# Residue replacements in a 63-residue minibinder against an archaeal chorismate lyase

The target is a putative 4-hydroxybenzoate synthetase (chorismate lyase) from Archaea.

Target sequence: MMIKQVSVEVGSGDFGTSMLSALKKLEDAACIKLSRIEKLLLAEVGTVEQLLSILVDAPVSVDVVRQEEVGKVIEREVNIRKAYSDEILLDAKSIINVDVLPDGVVCDIRAKRLGIGSVIMKHRLETFRRIVEIGCYYSNDESKYDKGEDEDEDKERVLRVYRLYSIFYVGTEAFRIREEFRSSVIRRLASFI

Starting binder sequence: SITRAEWEAMSRAGKVKALAAYFREAGSTDPFEALSGASSEYMEAWFDLSREEREEVRRRARQ

Predicted structure:
């Protein structure tokens, strides 16, 4: 099956009901069953850094892969990985409107030391998060293939789940974030859940 | 919309041209505005570009 990418918009109605409906629609459209861990990762509206740390029972680290500032916009790519490990749990791509954020927040983003969730917690920002879209696709994991111990090892198509969401500060959209989860890695590391 | 396979098959110049057309249709060279409400494929495509390619997208979109 050549499912390139399947996505569902998340409604603006009752938050819990809208999210449950979107998850069901995604399962139906992609002909898949989402695990509980995948559902939690797609639906949570707190800080994903903390959720991931709890799920893998270890600290996580944020690595800024690329960050560029043009005008009033910061464009940022990060990996979140289990600390002291090369195991990536999540890739995130963010567009950040620095014009609407406090100077201290912008300073910490420019410093590239903290994830967006950690910056929000540090500054005690009062924010609203809106999940706009959830989706999935099957990937041929080229890292796994490049590590290729054997050519005839089954290149399992790996399900990737992702979300697109906005973070609002003082009524204005300040962040737009696409997060893609390495759900198979997360499930393996959280194997007793 | 752009599938992952179609995007990967495009030349770098073709990718720039495709996103410039999208920004022009959106009426803005500001990625925060142009990608507002966009599907995640366009955001993913934007981040696939280099800094210089993103500047070229903005330049073409203003034309």
């Amino acid at each position: 099956m050549m499912i390139k990418q399947v996505s569902v918009e998340v409604g603006s109605g009752d938050f819990g009901t809208s999210m449950l409906s979107a998850l069901k629609k995604l399962e139906d459209a992609a002909c898949i069953k989402l695990s509980r861990i995948e559902k939690l990762l797609l639906a949570e509206v707190g800080t994903v850094e903390q959720l991931l740390s709890i799920l893998v029972d270890a600290p996580v680290s944020v690595d800024v892969v690329r960050q560029e500032e043009v005008g009033k916009v910061i464009e940022r790519e990060v990996n979140i990985r289990k600390a002291y490990s090369d195991e990536i749990l999540l890739d995130a791509k963010s567009i950040i409107n620095v014009d609407v954020l406090p100077d201290g927040v912008v300073c910490d983003i420019r410093a590239k030391r903290l994830g967006i969730g950690s910056v929000i917690m540090k500054h005690r920002l009062e924010t609203f998060r809106r999940i706009v879209e959830i989706g999935c696709y099957y990937s041929n994991d080229e890292s796994k293939y490049d590590k290729g111990e054997d050519e005839d090892e089954d290149k399992e198509r790996v399900l990737r789940v992702y979300r697109l969401y906005s973070i609002f500060y003082v009524g204005t959209e300040a962040f737009r974030i696409r997060e893609e989860f390495r759900s198979s890695v997360i499930r393996r590391l959280a194997s007793f859940i | 919309s752009i599938t992952r396979a179609e995007w990967e098959a495009m030349s770098r110049a073709g990718k720039v041209k495709a996103l410039a057309a999208y920004f022009r249709e959106a009426g803005s060279t500001d990625p925060f505005e142009a990608l507002s409400g966009a599907s995640s494929e366009y955001m993913e495509a934007w981040f696939d570009l280099s800094r210089e390619e993103r500047e070229e997208v903005r330049r073409r979109a203003r034309q």

Every structure and every outcome below is computed from a modelled interface, not measured.

## 1. Glutamate in place of Met43, proline in place of Glu44

With glutamate in place of Met43 and proline in place of Glu44, the predicted hold of the binder on the target loosens greatly, and the starting design remains the running best. Both binder residues sit on helix 4. Met43 packs against the target's Lys93, Ser94, Ile95, Arg176, Ile177 and Arg178, while Glu44 forms a salt bridge with the target's Arg178. The model gives neither new residue a reliable position. Proline carries no charge to pair with Arg178, which probably contributes, but the two replacements cannot be separated here.

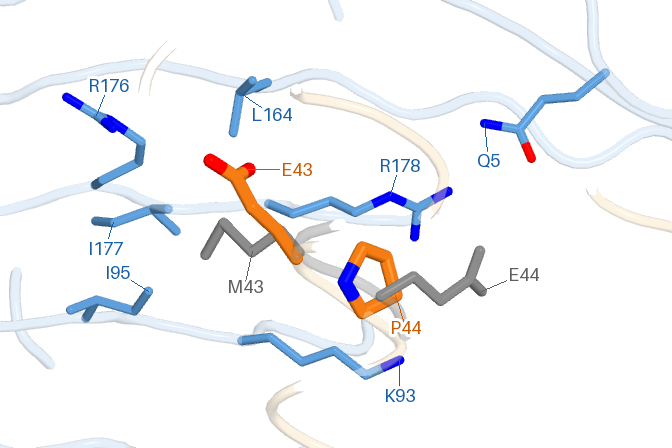
Glutamate in place of Met43 and proline in place of Glu44, laid onto the earlier design's pose, with the old side chains gray, the new ones orange and target residues including Lys93, Ile95 and Arg178 blue. Here and below, any dashes link polar atoms that lie close in one sampled model; the text follows the consensus of the predictions, so the two can differ.

## 2. Leucine in place of Arg54

What leucine in place of Arg54 does, basically, is reduce binding, according to the prediction. The loss is plain, and the replacement is not kept. Arg54, on helix 5 of the binder, forms salt bridges with the target's Glu68, Glu75 and Glu77, though it also lies near the like-charged Arg66. The modelled placement of Leu54 is too uncertain to read contacts from. The likely reason for the loss is charge: leucine cannot pair with that group of acidic residues.

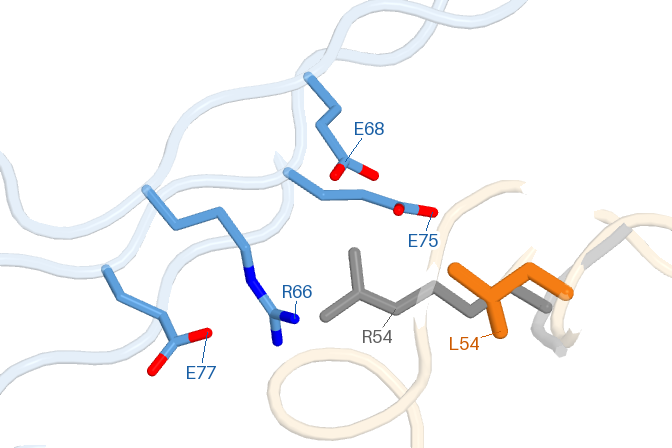
Leucine in place of Arg54, laid onto the earlier design's pose, with the target's Arg66, Glu68, Glu75 and Glu77.

## 3. Arginine in place of Ser39, asparagine in place of Arg51

Arginine in place of Ser39 with asparagine in place of Arg51, on the target: probable impairment, plain in size. The running best is unchanged. Position 39, in a binder loop, makes only marginal contact with the target's Glu133 before and after. On helix 5, Arg51 packs against the target's Glu68, and Asn51 hydrogen-bonds to it instead. Elsewhere the binder loses Ser40's hydrogen bond to Glu133 and Phe47's backbone hydrogen bond to the target's Arg66, while gaining a few other contacts. Asparagine lacks arginine's positive charge, which may matter beside Glu68, but the contacts do not show which replacement is responsible.

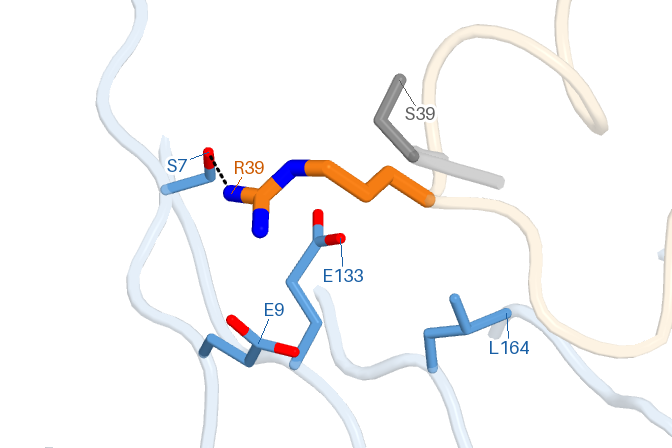
Arginine in place of Ser39, with the target's Ser7, Glu9, Glu133 and Leu164.

## 4. Serine in place of Thr3, phenylalanine in place of Arg54

Under serine in place of Thr3 and phenylalanine in place of Arg54, the interface with the target is predicted to become weaker, again by a plain margin. Neither replacement is carried forward. Thr3 only grazes the target's Lys4, whereas Arg54 holds its salt bridges to Glu68, Glu75 and Glu77. Neither new side chain is placed with confidence. Phenylalanine is large but uncharged, so the lost pairing with the acidic residues is a likely cause, although the change at position 3 comes along with it.

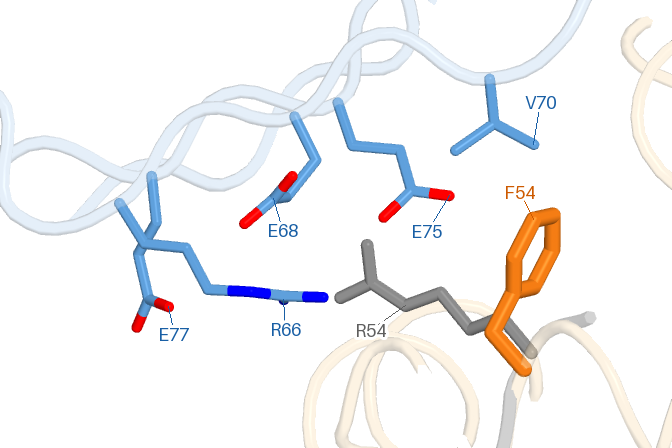
Phenylalanine in place of Arg54, with the target's Arg66, Glu68, Val70, Glu75 and Glu77.

## 5. Threonine in place of Pro31, glutamine in place of Leu35

With threonine in place of Pro31 and glutamine in place of Leu35, the predicted hold of the binder on the target is essentially unchanged, so the running best stays as it is. Both positions are on helix 3. Pro31 lies at the edge of contact with the target's Val73, Glu75 and Ile95; Thr31 hydrogen-bonds to Glu75 and packs on Ile95. Leu35 makes slight contact with Ile95 and Arg176, and Gln35 packs on Ile95. These added contacts bring no predicted gain, and the contacts themselves do not say why.

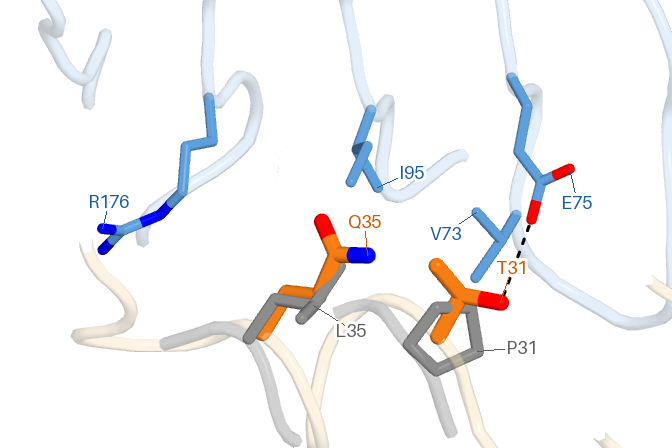
Threonine in place of Pro31 and glutamine in place of Leu35, with the target's Val73, Glu75, Ile95 and Arg176.

## 6. Arginine in place of Glu44

What arginine in place of Glu44 does, basically, is reduce binding, and the predicted loss is large. Glu44 stays in the running best. That helix 4 residue forms a salt bridge with the target's Arg178, despite having the like-charged Glu180 nearby. Arg44 has no dependable modelled position. The probable explanation is charge reversal: a positive side chain would repel Arg178 where a negative one attracts it.

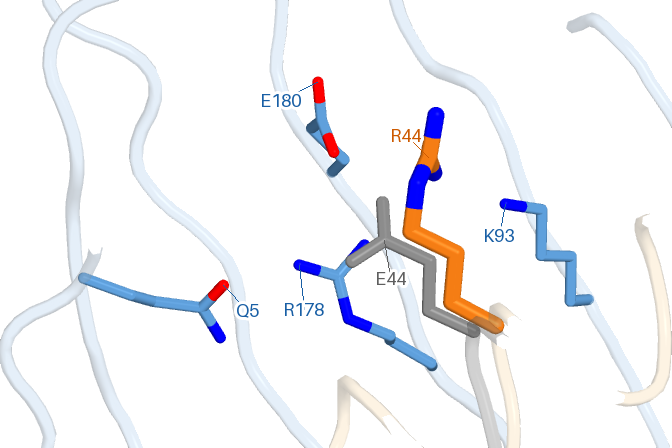
Arginine in place of Glu44, laid onto the earlier design's pose, with the target's Gln5, Lys93, Arg178 and Glu180.

## 7. Glutamate in place of Ala5

Glutamate in place of Ala5, on the target: probable improvement, so Glu5 joins the running best. Ala5, on helix 1, has no steady contact with the target. Glu5 comes just within reach of the target's Lys4, and the neighbouring binder residue Arg4 gains a hydrogen bond to the target's Gln5. Arg54 loses its salt bridge with Glu77 in the same model. A negative side chain near a lysine is a reasonable, if modest, explanation for the gain.

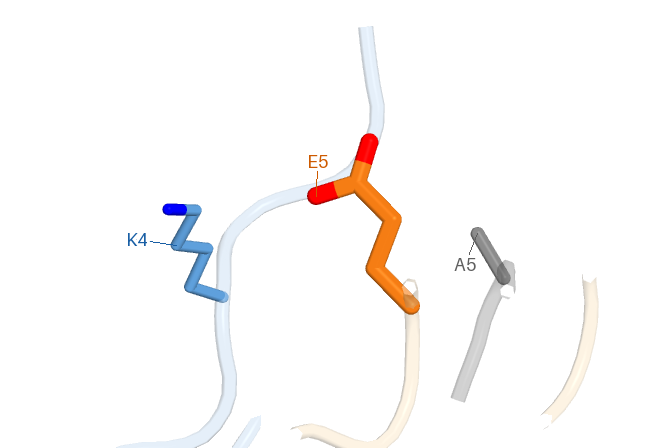
Glutamate in place of Ala5, with the target's Lys4.

## 8. Tyrosine in place of Trp46

Under tyrosine in place of Trp46, the interface with the target is predicted to become stronger, and Tyr46 is carried forward. On helix 4, Trp46 both packs on and hydrogen-bonds to the target's Glu75, and Tyr46 does the same. The differences lie elsewhere: Pro31 and Phe32 now pack on the target's Val73 and Leu35 on its Ile95, while Glu41 loses its contacts with Gln5 and Phe32 its backbone hydrogen bond to Arg176. The contacts at position 46 itself do not explain the improvement.

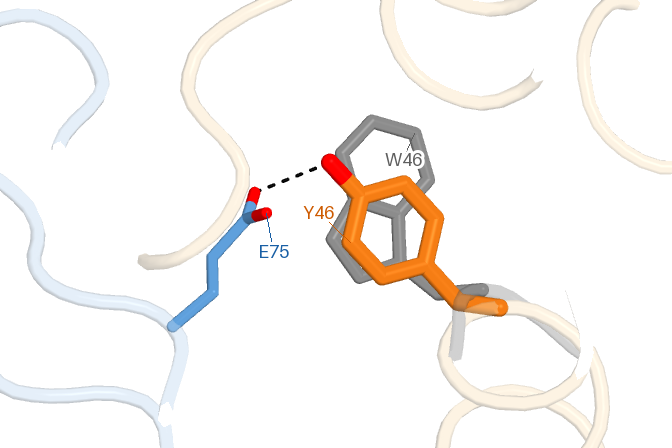
Tyrosine in place of Trp46, with the target's Glu75.

## 9. Glutamine in place of Glu44, histidine in place of Phe47

With glutamine in place of Glu44 and histidine in place of Phe47, the predicted hold of the binder on the target loosens greatly. The running best keeps both original residues. In it, Glu44 forms salt bridges with the target's Lys93 and Arg178, and Phe47 packs on Glu75, Glu77, Lys93, Ser94 and Ile95, with a backbone hydrogen bond to Arg66. The model cannot settle either replacement. Glutamine is neutral and cannot form those salt bridges, a probable part of the loss; histidine's share remains unknown.

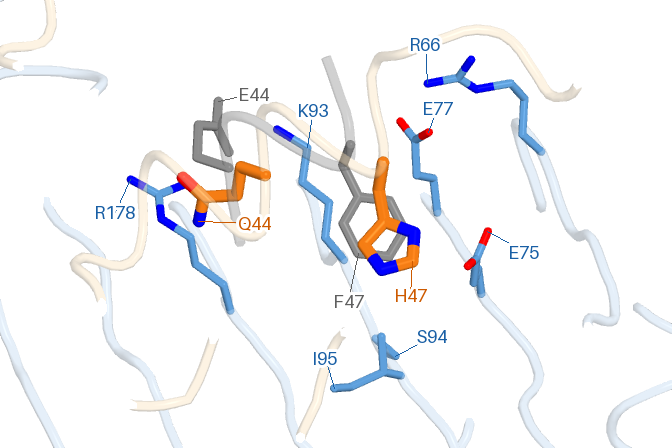
Histidine in place of Phe47 and glutamine in place of Glu44, laid onto the earlier design's pose, with target residues including Arg66, Glu75, Lys93, Ile95 and Arg178.

## 10. Threonine in place of Ser50

What threonine in place of Ser50 does, basically, is leave predicted binding as it was, and Ser50 is retained. This loop residue of the binder makes only fleeting contact with the target's Arg66, and so does Thr50. Elsewhere, Glu5 gains packing on the target's Met2 and Ser40 loses a hydrogen bond to Tyr162. A small polar side chain replaces another at the margin of the interface, which probably accounts for the flat result.

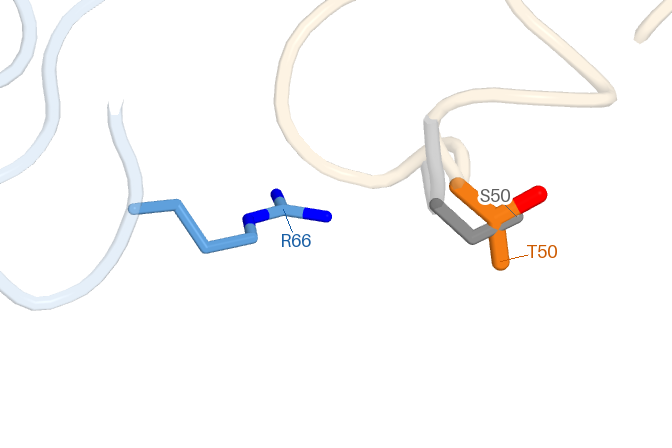
Threonine in place of Ser50, with the target's Arg66.

## 11. Serine in place of Pro31, histidine in place of Met43

Serine in place of Pro31 with histidine in place of Met43, on the target: probable improvement, and both enter the running best. Pro31 packs on the target's Val73, whereas Ser31 hydrogen-bonds to Glu75. Met43 packs on Ser94, Arg176, Ile177 and Arg178. His43 gives up Ser94 and Ile177 but packs on Lys93, Leu164, Arg176 and Arg178, and its side chain hydrogen-bonds to the backbone of Lys93. The new polar contacts may underlie the gain, though its division between the two positions is unresolved.

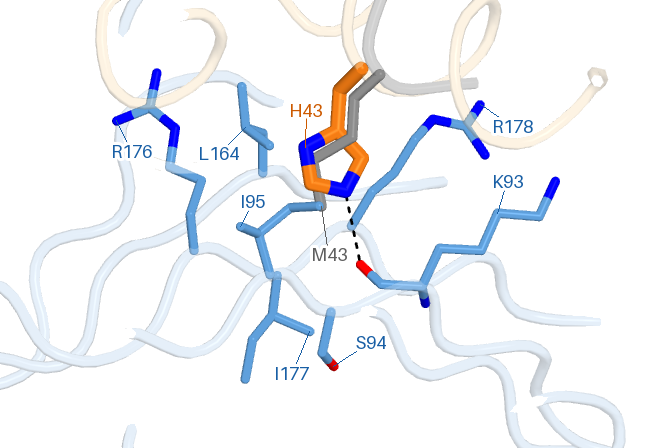
Histidine in place of Met43, with target residues including Lys93, Leu164, Arg176 and Arg178.

## 12. Alanine in place of Ser40, valine in place of Glu41

Under alanine in place of Ser40 and valine in place of Glu41, the interface with the target is predicted to become stronger, and both replacements are carried forward. Ser40's side chain hydrogen-bonds to the target's Glu133 and Tyr162. Ala40 loses those bonds but keeps the backbone hydrogen bond to Glu133 and the packing on Tyr162 and Leu164. Glu41 sits near the like-charged Glu133; Val41 has no charge and only skims Gln5. Relief of that repulsion is a plausible source of the gain, but the pair is not tested separately.

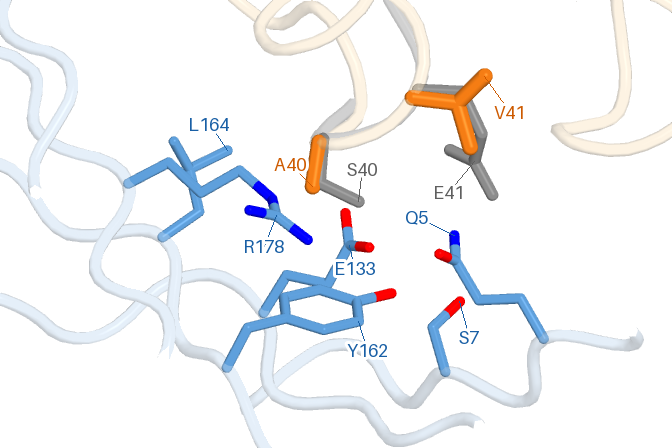
Alanine in place of Ser40 and valine in place of Glu41, with target residues including Gln5, Glu133, Tyr162 and Leu164.

## 13. Aspartate in place of Arg54

With aspartate in place of Arg54, the predicted hold of the binder on the target loosens greatly, and Arg54 stays. In the running best, this arginine forms a salt bridge with the target's Glu75 and lies near the like-charged Arg66. No trustworthy position emerges for Asp54. Its negative charge would repel Glu75 rather than pair with it, the likeliest reason for the loss, and the proximity of Arg66 evidently does not compensate in the prediction.

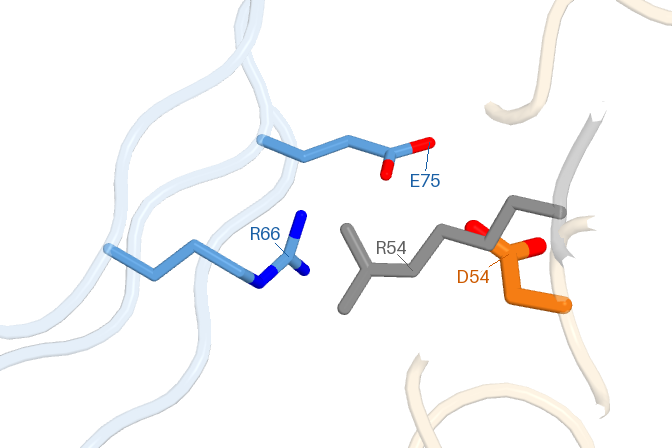
Aspartate in place of Arg54, with the target's Arg66 and Glu75.

## 14. Arginine in place of Glu44, leucine in place of Arg54

What arginine in place of Glu44 and leucine in place of Arg54 do, basically, is reduce binding, by a large predicted margin. The running best does not change. Glu44 forms salt bridges with the target's Lys93 and Arg178, and Arg54 with its Glu75. Neither replacement settles into a clear modelled position. Arginine would repel the two basic residues and leucine cannot pair with Glu75, so lost charge pairing probably explains the result, with the shares left open.

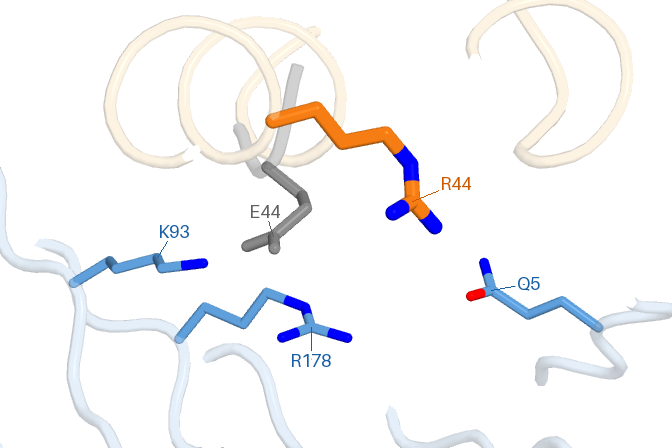
Arginine in place of Glu44, laid onto the earlier design's pose, with the target's Gln5, Lys93 and Arg178.

## 15. Serine in place of Ala40, tryptophan in place of Tyr46

Serine in place of Ala40 with tryptophan in place of Tyr46, on the target: probable wash, and the running best keeps Ala40 and Tyr46. Ser40 adds hydrogen bonds to the target's Gln5, Glu133 and Tyr162 but loses packing on Leu164. Trp46 repeats Tyr46's packing and hydrogen bond with Glu75, and Arg58 gains a salt bridge to the same residue. The extra polar contacts yield no predicted advantage, and the contacts do not reveal why.

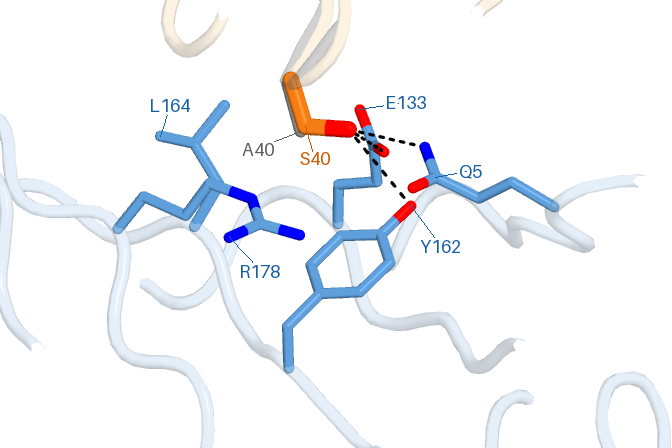
Serine in place of Ala40, with the target's Gln5, Glu133, Tyr162, Leu164 and Arg178.

## Final design

The overall best is the variant carrying Glu5, Ser31, Ala40, Val41, His43 and Tyr46, predicted to bind far more strongly than the starting design.

Final binder sequence: SITREEWEAMSRAGKVKALAAYFREAGSTDSFEALSGASAVYHEAYFDLSREEREEVRRRARQ

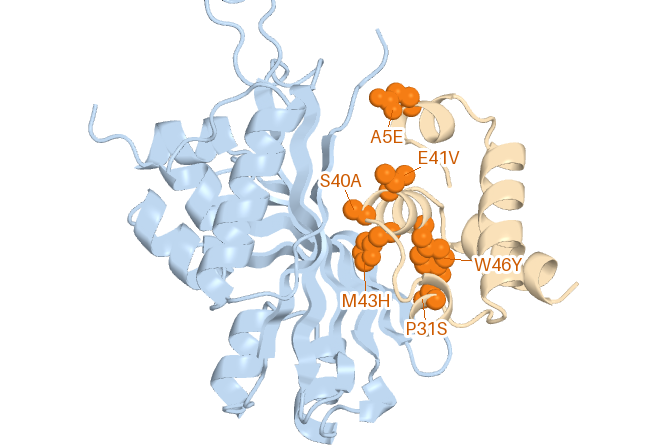
The whole final complex, with the target pale blue, the binder pale orange and the side chains that differ from the start shown as orange spheres.

## What this target wants from a binder

The predictions favor matching charge first. Position 44 needs a negative side chain facing the target's Lys93 and Arg178: arginine alone is strongly unfavorable, and proline and glutamine also fail, though each alongside another change. Position 54 needs a positive side chain facing Glu75: leucine and aspartate each fail alone, and phenylalanine fails in a pair. Arg51, beside Glu68, is best kept, with less certainty.

Between these charged positions, the predictions favor Phe47 packing around Ile95, although its only replacement is tested together with the loss of Glu44. Histidine suits position 43 in combination with Ser31; glutamate there fails alongside Pro44. Position 46 accepts an aromatic residue that reaches Glu75. Tyrosine is favored over tryptophan when tested alone, but the later paired reversal is neutral, so that preference is tentative.

At the edges, glutamate at position 5 is favored near Lys4. Uncharged Val41 near Glu133 is favored together with Ala40, while serine and alanine at position 40 are not clearly distinguished. Above all, the predictions advise against reversing or removing the charges at positions 44 and 54, and against assuming that an added hydrogen bond improves binding.